A nanobody against a limonene-1,2-epoxide hydrolase family protein

Let's begin with the starting design, a nanobody that sat with its CDR loops and one framework face against a limonene-1,2-epoxide hydrolase family protein from Alphaproteobacteria. Every structure and outcome I'll describe was computed, and none was measured at the bench.

The target: MSGNAQDVVIGFCEAWDRSDIDAILGYLAPDVVYQNVPAPVMHGRDEAAQFLVPLLKKASKIEFKLLSIAVSASGDQVLTERLDRLHFATGVVDIPLMGIFVVRNGQISEWRDYADNGPVVAQFVEAKIDLSKLD

The starting binder: EVQLVESGGGLVQPGGSLRLSCAASGFTFSNYIMSWVRQAPGKGLEWVSYISQNGDLTNYADSVKGRFTISRDNSKNTLYLQMNSLRAEDTASYYCARNHPGFYVVVVWGQGTLVTVSS

Predicted complex (target, then binder):
């Protein structure tokens, strides 16, 4: 099962749930375009990894809880309703969000997440989570 | 060296107004989402507001909506917080903060400016 965009995205979410950094990065195309809207766009797997790897190391666990999934009529765009739950030593951050993925050649070529960013920022601030010093 | 320097705090009566400023240096200011965060005496941190890179998107904590307005002037590398209808519970140190470049989280903090709302 290699060409089904929905299966690629489900496998991606499962890789997050097991904290498998190599699998997570392997789902991303080398030229992936990744954005937590409206934060700046990250271009390429290497730039995405510079953000994602330190986050995965700082958190004790990150869950991509997949609530709903839909596929575009063209078959290459996957829309997800998720609850992303990030566990830190100082607290848990819950991010209800909608994400869109574009899948090409069995890999994610575009990834954009949309959330109500005020409550997200508030949780990080109030839990005193400092990402500036990620290892 | 990244620096954020807040100013404009002081003593104000309930119902009054203050305008806080934050001078930013050591980074390309217009590339970053910016926030205001406050800490009341003896209390934890409370996020107040953020503003997008070009200023077109803003968000506020429920406790300040309708009373506070965040703004920025990218030509002056300055973040602002207009505080109207101040209440005793707004008494806090107010910090200018820079968000992470890839996500909506606060990662760099200024030194703070004290706002006291008291009769």
């Amino acid at each position: 099962m290699s060409g089904n965009a929905q299966d690629v995205v489900i496998g991606f979410c499962e890789a997050w749930d097991r904290s498998d950094i190599d699998a997570i990065l392997g789902y991303l195309a080398p030229d992936v375009v990744y954005q937590n809207v409206p934060a700046p766009v990250m271009h390429g797997r290497d730039e995405a990894a510079q953000f994602l790897v330190p986050l995965l190391k700082k958190a004790s666990k990150i869950e991509f809880k997949l609530l709903s999934i839909a596929v575009s009529a063209s078959g290459d765009q996957v829309l997800t309703e998720r609850l992303d739950r990030l566990h830190f030593a100082t607290g848990v951050v819950d991010i209800p969000l909608m994400g869109i993925f574009v899948v090409r050649n069995g890999q994610i070529s575009e990834w954009r997440d949309y959330a109500d960013n005020g409550p997200v920022v508030a949780q990080f601030v109030e839990a005193k989570i400092d990402l500036s010093k990620l290892d | 060296e990244v620096q954020l320097v807040e100013s404009g705090g002081g003593l104000v009566q309930p119902g009054g107004s203050l305008r806080l400023s934050c001078a930013a240096s050591g980074f390309t200011f217009s590339n970053y989402i910016m926030s205001w965060v406050r800490q009341a005496p003896g209390k934890g941190l409370e996020w107040v507001s953020y503003i997008s890179q070009n200023g077109d998107l803003t968000n506020y904590a429920d406790s300040v909506k309708g009373r506070f307005t965040i703004s920025r002037d990218n030509s002056k590398n300055t973040l602002y917080l207009q505080m109207n209808s101040l209440r005793a519970e707004d008494t806090a140190s107010y910090y200018c903060a820079r968000n992470h470049p890839g996500f909506y989280v606060v990662v760099v903090w200024g030194q703070g400016t004290l706002v006291t709302v008291s009769s």

I number each chain sequentially, without an antibody scheme. The binder's Val37, Trp47 and Tyr50 lay along the target helix spanning Asn117 to Glu126, while its Ile33, Gln53 and Leu57 met the target loop from Pro38 to Pro40. In CDR3, Phe103, Tyr104 and Val105 covered a largely hydrophobic patch that included the target's Phe51, Val120, Val121 and Phe124. The backbones of binder Gly102 and Val107 formed hydrogen bonds to target Asn36 and Ser132, respectively. Every swap was made in the best binder so far, which I'll call the parent.

1. I'd call L57A with G102R a heavy loser for predicted binding. In the parent, Leu57 in CDR2 rested on target Pro38, and Gly102 bonded through its backbone to target Asn36. The variant could not be placed reliably. Arginine may have crowded the loop, but I can't divide the blame between these swaps, and both were dropped.

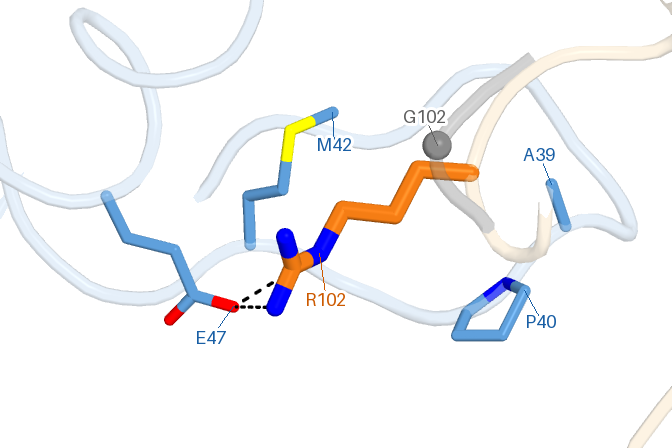
G102R near target Ala39, Pro40, Met42 and Glu47, with the old side chain gray, the new one orange and the target's residues blue. Here and below, any dashes link polar atoms that lie close in one sampled model; the description keeps to bonds found in a majority of the models.

2. Once Y104H was introduced in CDR3, the predicted interaction weakened sharply. Tyrosine had lain against target Pro38, Asn117 and Val121, whereas histidine gave no trustworthy arrangement. Its smaller, more polar ring probably suited this surface poorly, and the parent stayed.

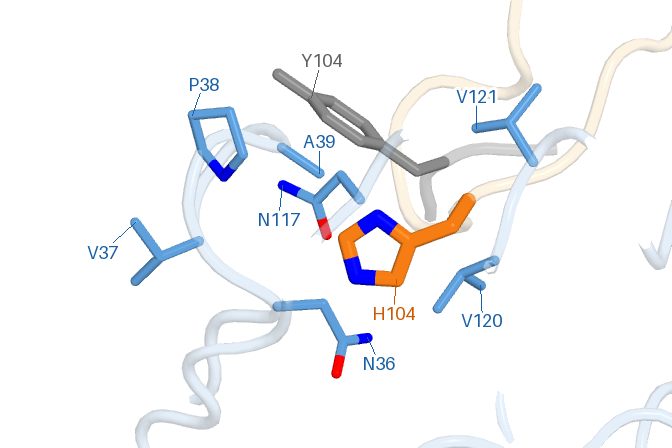
Y104H beside target Pro38, Asn117 and Val121.

3. With Y104W instead, the binder was predicted to bind more strongly, and this design became the parent. Tryptophan exchanged tyrosine's contacts for packing against target Asn36, Ile95, Val120 and Phe124, plus a hydrogen bond to Asn117. An indole offers both a broad nonpolar face and a hydrogen-bond donor, which plausibly suited this mixed site. It took over much of the surface held by binder Phe103, which now lay against target Ala39 and Asn117.

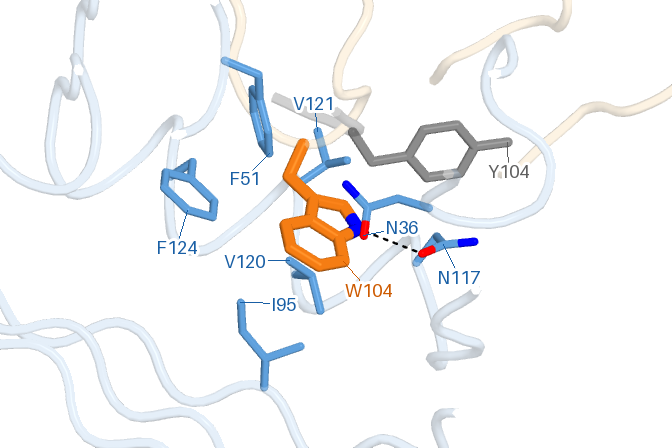
Y104W among target Asn36, Ile95, Asn117, Val120 and Phe124.

4. I'd call F103G, in CDR3, a loser for modelled binding by a wide margin. Glycine only grazed target Ala39, where the ring had covered Ala39 and Asn117. Farther away, binder Trp47 lost target Val125, and binder Tyr50 lost Val121. Removing the ring apparently unsettled the way this particular parent sat, and the swap was set aside.

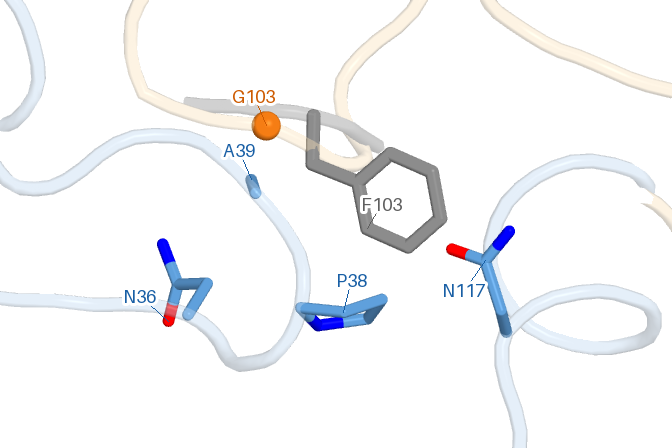
F103G near target Asn36, Pro38, Ala39 and Asn117.

5. Once F103Q was made, the computed interaction weakened. Glutamine left the ring's contacts, hydrogen-bonding to target Asn36 and touching Met42 and Phe51. Meanwhile, binder Trp104 gave up target Asn36, Ile95 and Phe124 for Pro38 and Val121. I suspect the new bond did not repay that displacement. Phenylalanine stayed.

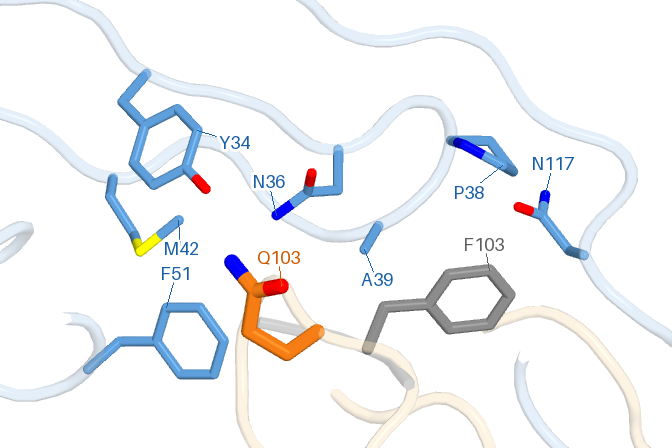
F103Q with target Asn36, Met42 and Phe51.

6. Edited by F103W, the binder was expected to hold the target less strongly. The larger ring kept target Ala39 and Asn117, added Val121 and Asn36, and bonded to the Asn36 backbone. However, binder Trp104 lost its hydrogen bond to Asn117, and binder Tyr50 traded target Val121 for Gly118. The local gains seem to have come at the neighbours' expense, and the parent was kept.

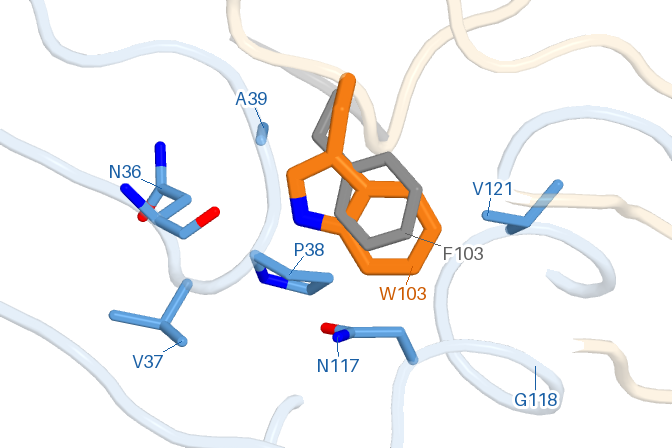
F103W beside target Asn36, Ala39, Asn117 and Val121.

7. I'd call N99L, early in CDR3, neutral for predicted binding. Leucine, like asparagine, only brushed target Val121, so it presumably had little surface to bury. Binder Phe103 moved from target Ala39 and Asn117 to Asn36, Phe51 and Ile95, and binder Trp104 lost Asn36. With no net benefit, the swap was not carried forward.

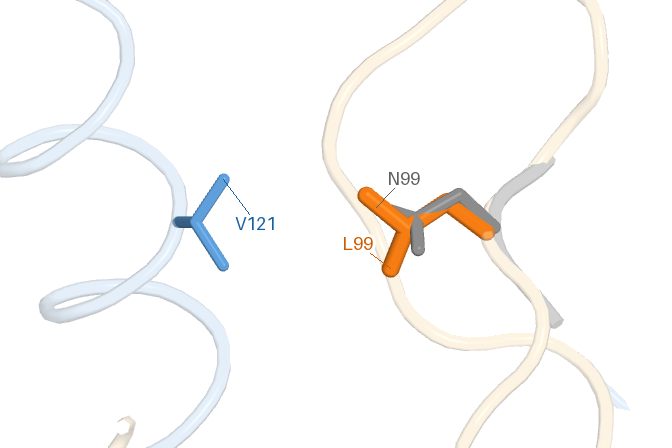
N99L next to target Val121.

8. Once V105Q went into CDR3, the modelled interaction became far weaker. Valine had nestled against target Phe124, Ile129 and Leu131, and no dependable complex emerged with glutamine. A polar amide would likely find few partners among those oily side chains. The parent stood.

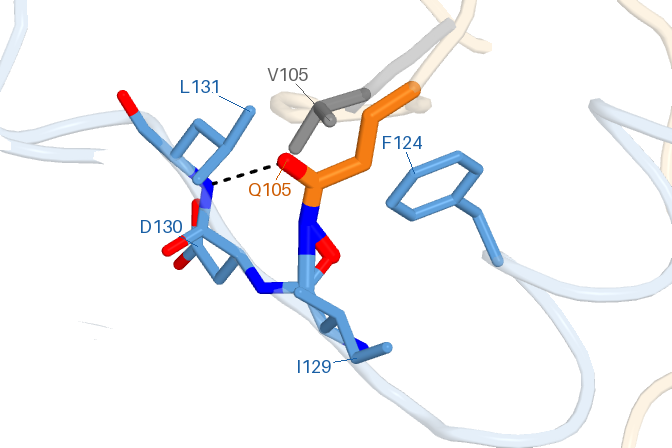
V105Q near target Phe124, Ile129 and Leu131.

9. Given F103S and W104Y together, the binder was predicted to bind far less strongly. The parent's rings had spanned target Ala39, Asn117, Ile95 and Phe124, among others, but this variant had no reliable placement. Shrinking both side chains may have removed too much packing, though I can't assign the loss to either alone. Neither swap was kept.

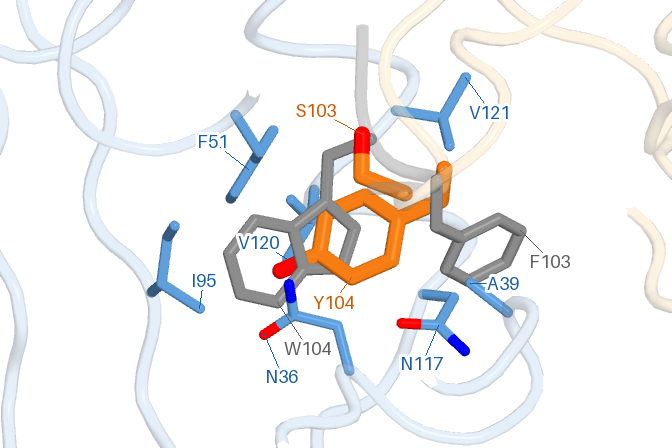
F103S and W104Y among target Asn36, Ala39, Ile95 and Asn117.

10. I'd call N99D a severe loser for computed binding. Asn99 had scarcely reached target Val121, yet aspartate left the binding arrangement uncertain, so direct contacts don't explain the result. Since leucine was tolerated, my guess is that a negative charge was costly at the base of CDR3. Asparagine remained.

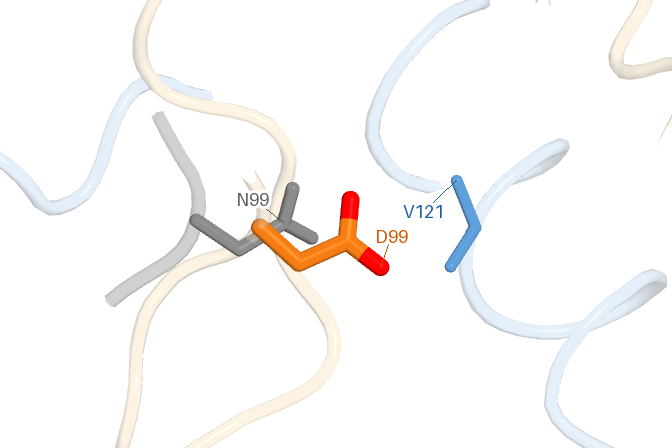
N99D beside target Val121.

11. Once V105W was introduced, the predicted interaction fell off steeply, and the swap was discarded. Valine's fit against target Phe124, Ile129 and Leu131 gave way to a complex that could not be modelled with confidence. Tryptophan was probably too bulky. Taken with glutamine, that suggests a site for something both compact and nonpolar.

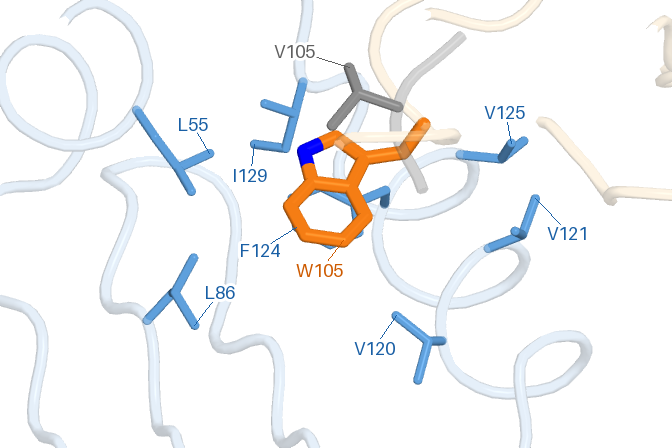
V105W, laid onto the earlier design's pose, near target Leu55, Phe124, Val125 and Ile129.

12. With V107D, late in CDR3, the binder was expected to bind more strongly, and it became the new parent. Valine had by now only skimmed target Asp130, Leu131 and Ser132, whereas aspartate settled against Leu131. Binder His100 also gained Leu131, and binder Phe103 gained target Val121. No salt bridge appeared, so I'd infer better seating of the loop rather than charge pairing.

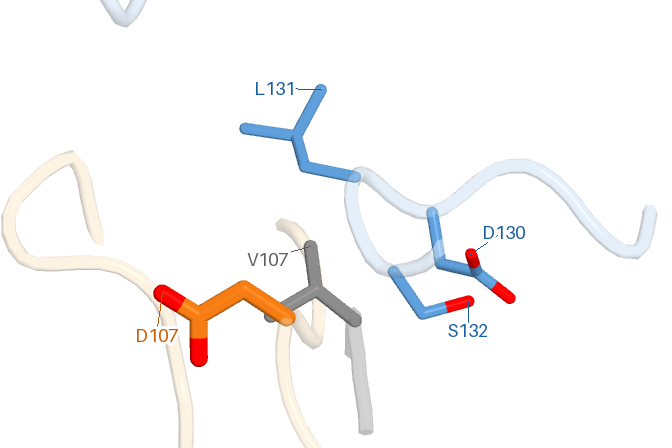
V107D alongside target Asp130, Leu131 and Ser132.

13. I'd call F103G with V106I a winner for predicted binding, and both CDR3 swaps were carried forward. Phe103 had lain against target Pro38, Ala39, Asn117 and Val121, while glycine just grazed Ala39 and Val121. Ile106 kept valine's backbone-to-backbone hydrogen bond with target Leu131. The gains came in CDR2, where Tyr50 and Asn59 reached target Gly118 and Gln53 bonded to the backbone of target Pro38. Recall that F103G alone fared very badly in design 4. With Asp107 and Ile106 present, losing the ring may have let CDR2 approach, but no design separated these contributions.

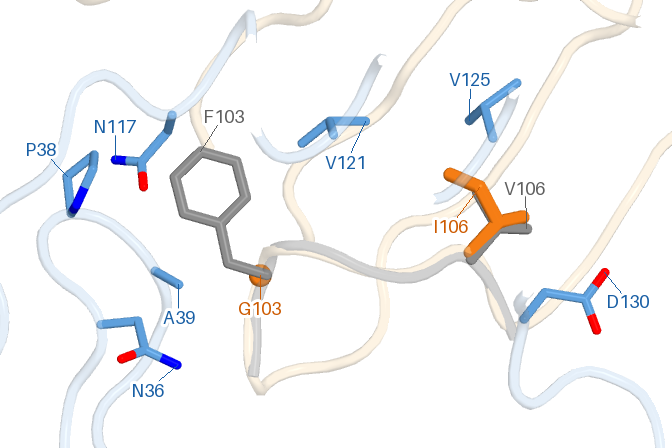
F103G and V106I with target Pro38, Ala39, Val121, Val125 and Asp130.

14. Once G102Q was made in CDR3, the modelled interaction weakened greatly. In place of glycine's backbone bond to target Asn36, glutamine bonded to the Pro40 backbone and leaned on Met42 and Phe51. Binder Ile33 lost target Ala39, and binder Gln53 lost its hold on Pro38 and Pro40. The added side chain seems to have pried CDR1 and CDR2 off that target loop. Glycine stayed.

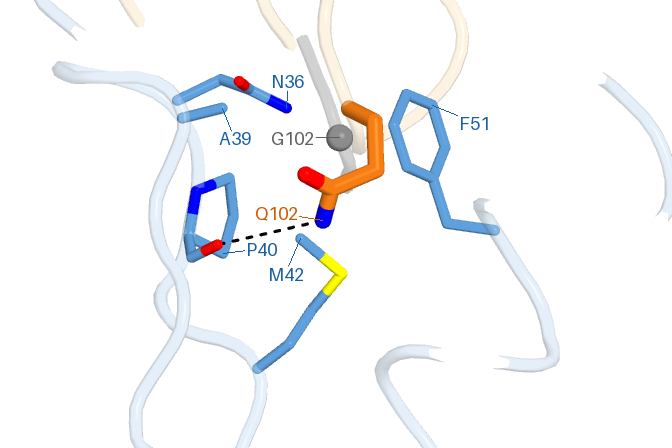
G102Q near target Asn36, Pro40, Met42 and Phe51.

15. Edited by W104Y, the binder was predicted to bind about as strongly, so the parent kept tryptophan. Tyrosine covered the same target residues, Asn36, Ile95, Val120 and Phe124, and touched Asn117 without the hydrogen bond. Binder Ile33 also gained target Pro38. Unlike the starting tyrosine, this one reached the Ile95 patch, perhaps because Phe103 no longer competed for it. Tryptophan's earlier advantage apparently depended on its neighbours.

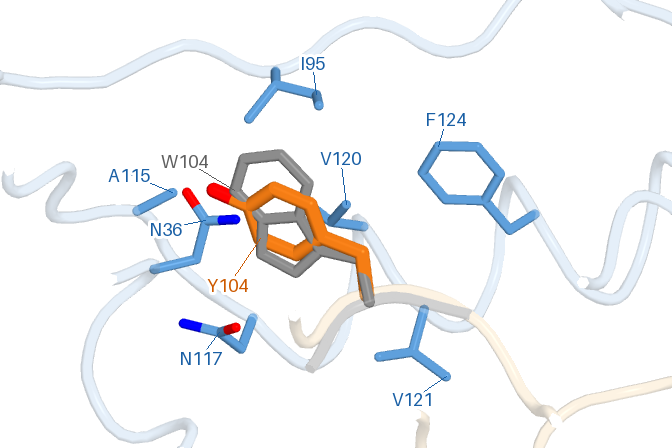
W104Y among target Asn36, Ile95, Asn117, Val120 and Phe124.

The best overall was design 13, carrying F103G, Y104W, V106I and V107D. Its predicted binding was far better than the starting design's, and its interface was modelled with confidence.

Its sequence: EVQLVESGGGLVQPGGSLRLSCAASGFTFSNYIMSWVRQAPGKGLEWVSYISQNGDLTNYADSVKGRFTISRDNSKNTLYLQMNSLRAEDTASYYCARNHPGGWVIDVWGQGTLVTVSS

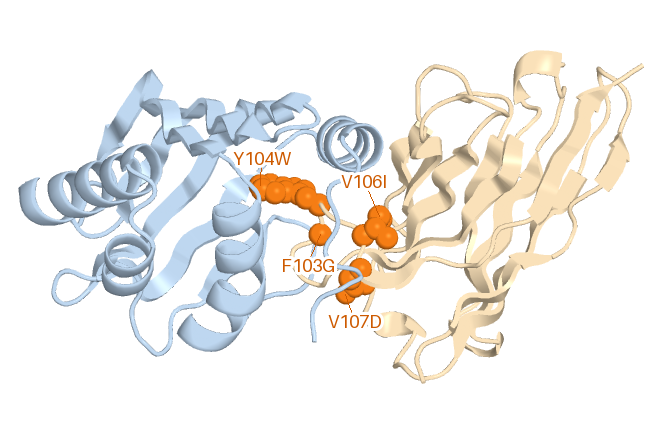
The whole final complex, with the target pale blue, the binder pale orange and the side chains that differ from the start as orange spheres.

So what does this target want? The predictions favored a large aromatic at binder position 104, facing target Ile95, Val120 and Phe124. Tryptophan served, as did tyrosine in the final setting. They favored compact, nonpolar valine at 105 against target Phe124 and Leu131, and glycine at 102, with its backbone bonded to target Asn36. Beside target Leu131, they favored aspartate at 107 and retained a backbone hydrogen bond from 106. Glycine at 103 was favored only in company with Ile106 and Asp107.

Around that core, the binder's hydrophobic Val37, Leu45, Trp47 and Tyr50 covered the target helix, while its Ile33, Gln53 and Leu57 held the target's Pro38 to Pro40 loop, though none of these was varied alone. The predictions argued against long side chains at 102, histidine at 104, polar or bulky residues at 105 and a negative charge at 99. They also went against swaps at 102 and 103 that won new local contacts while disturbing the rest of the interface.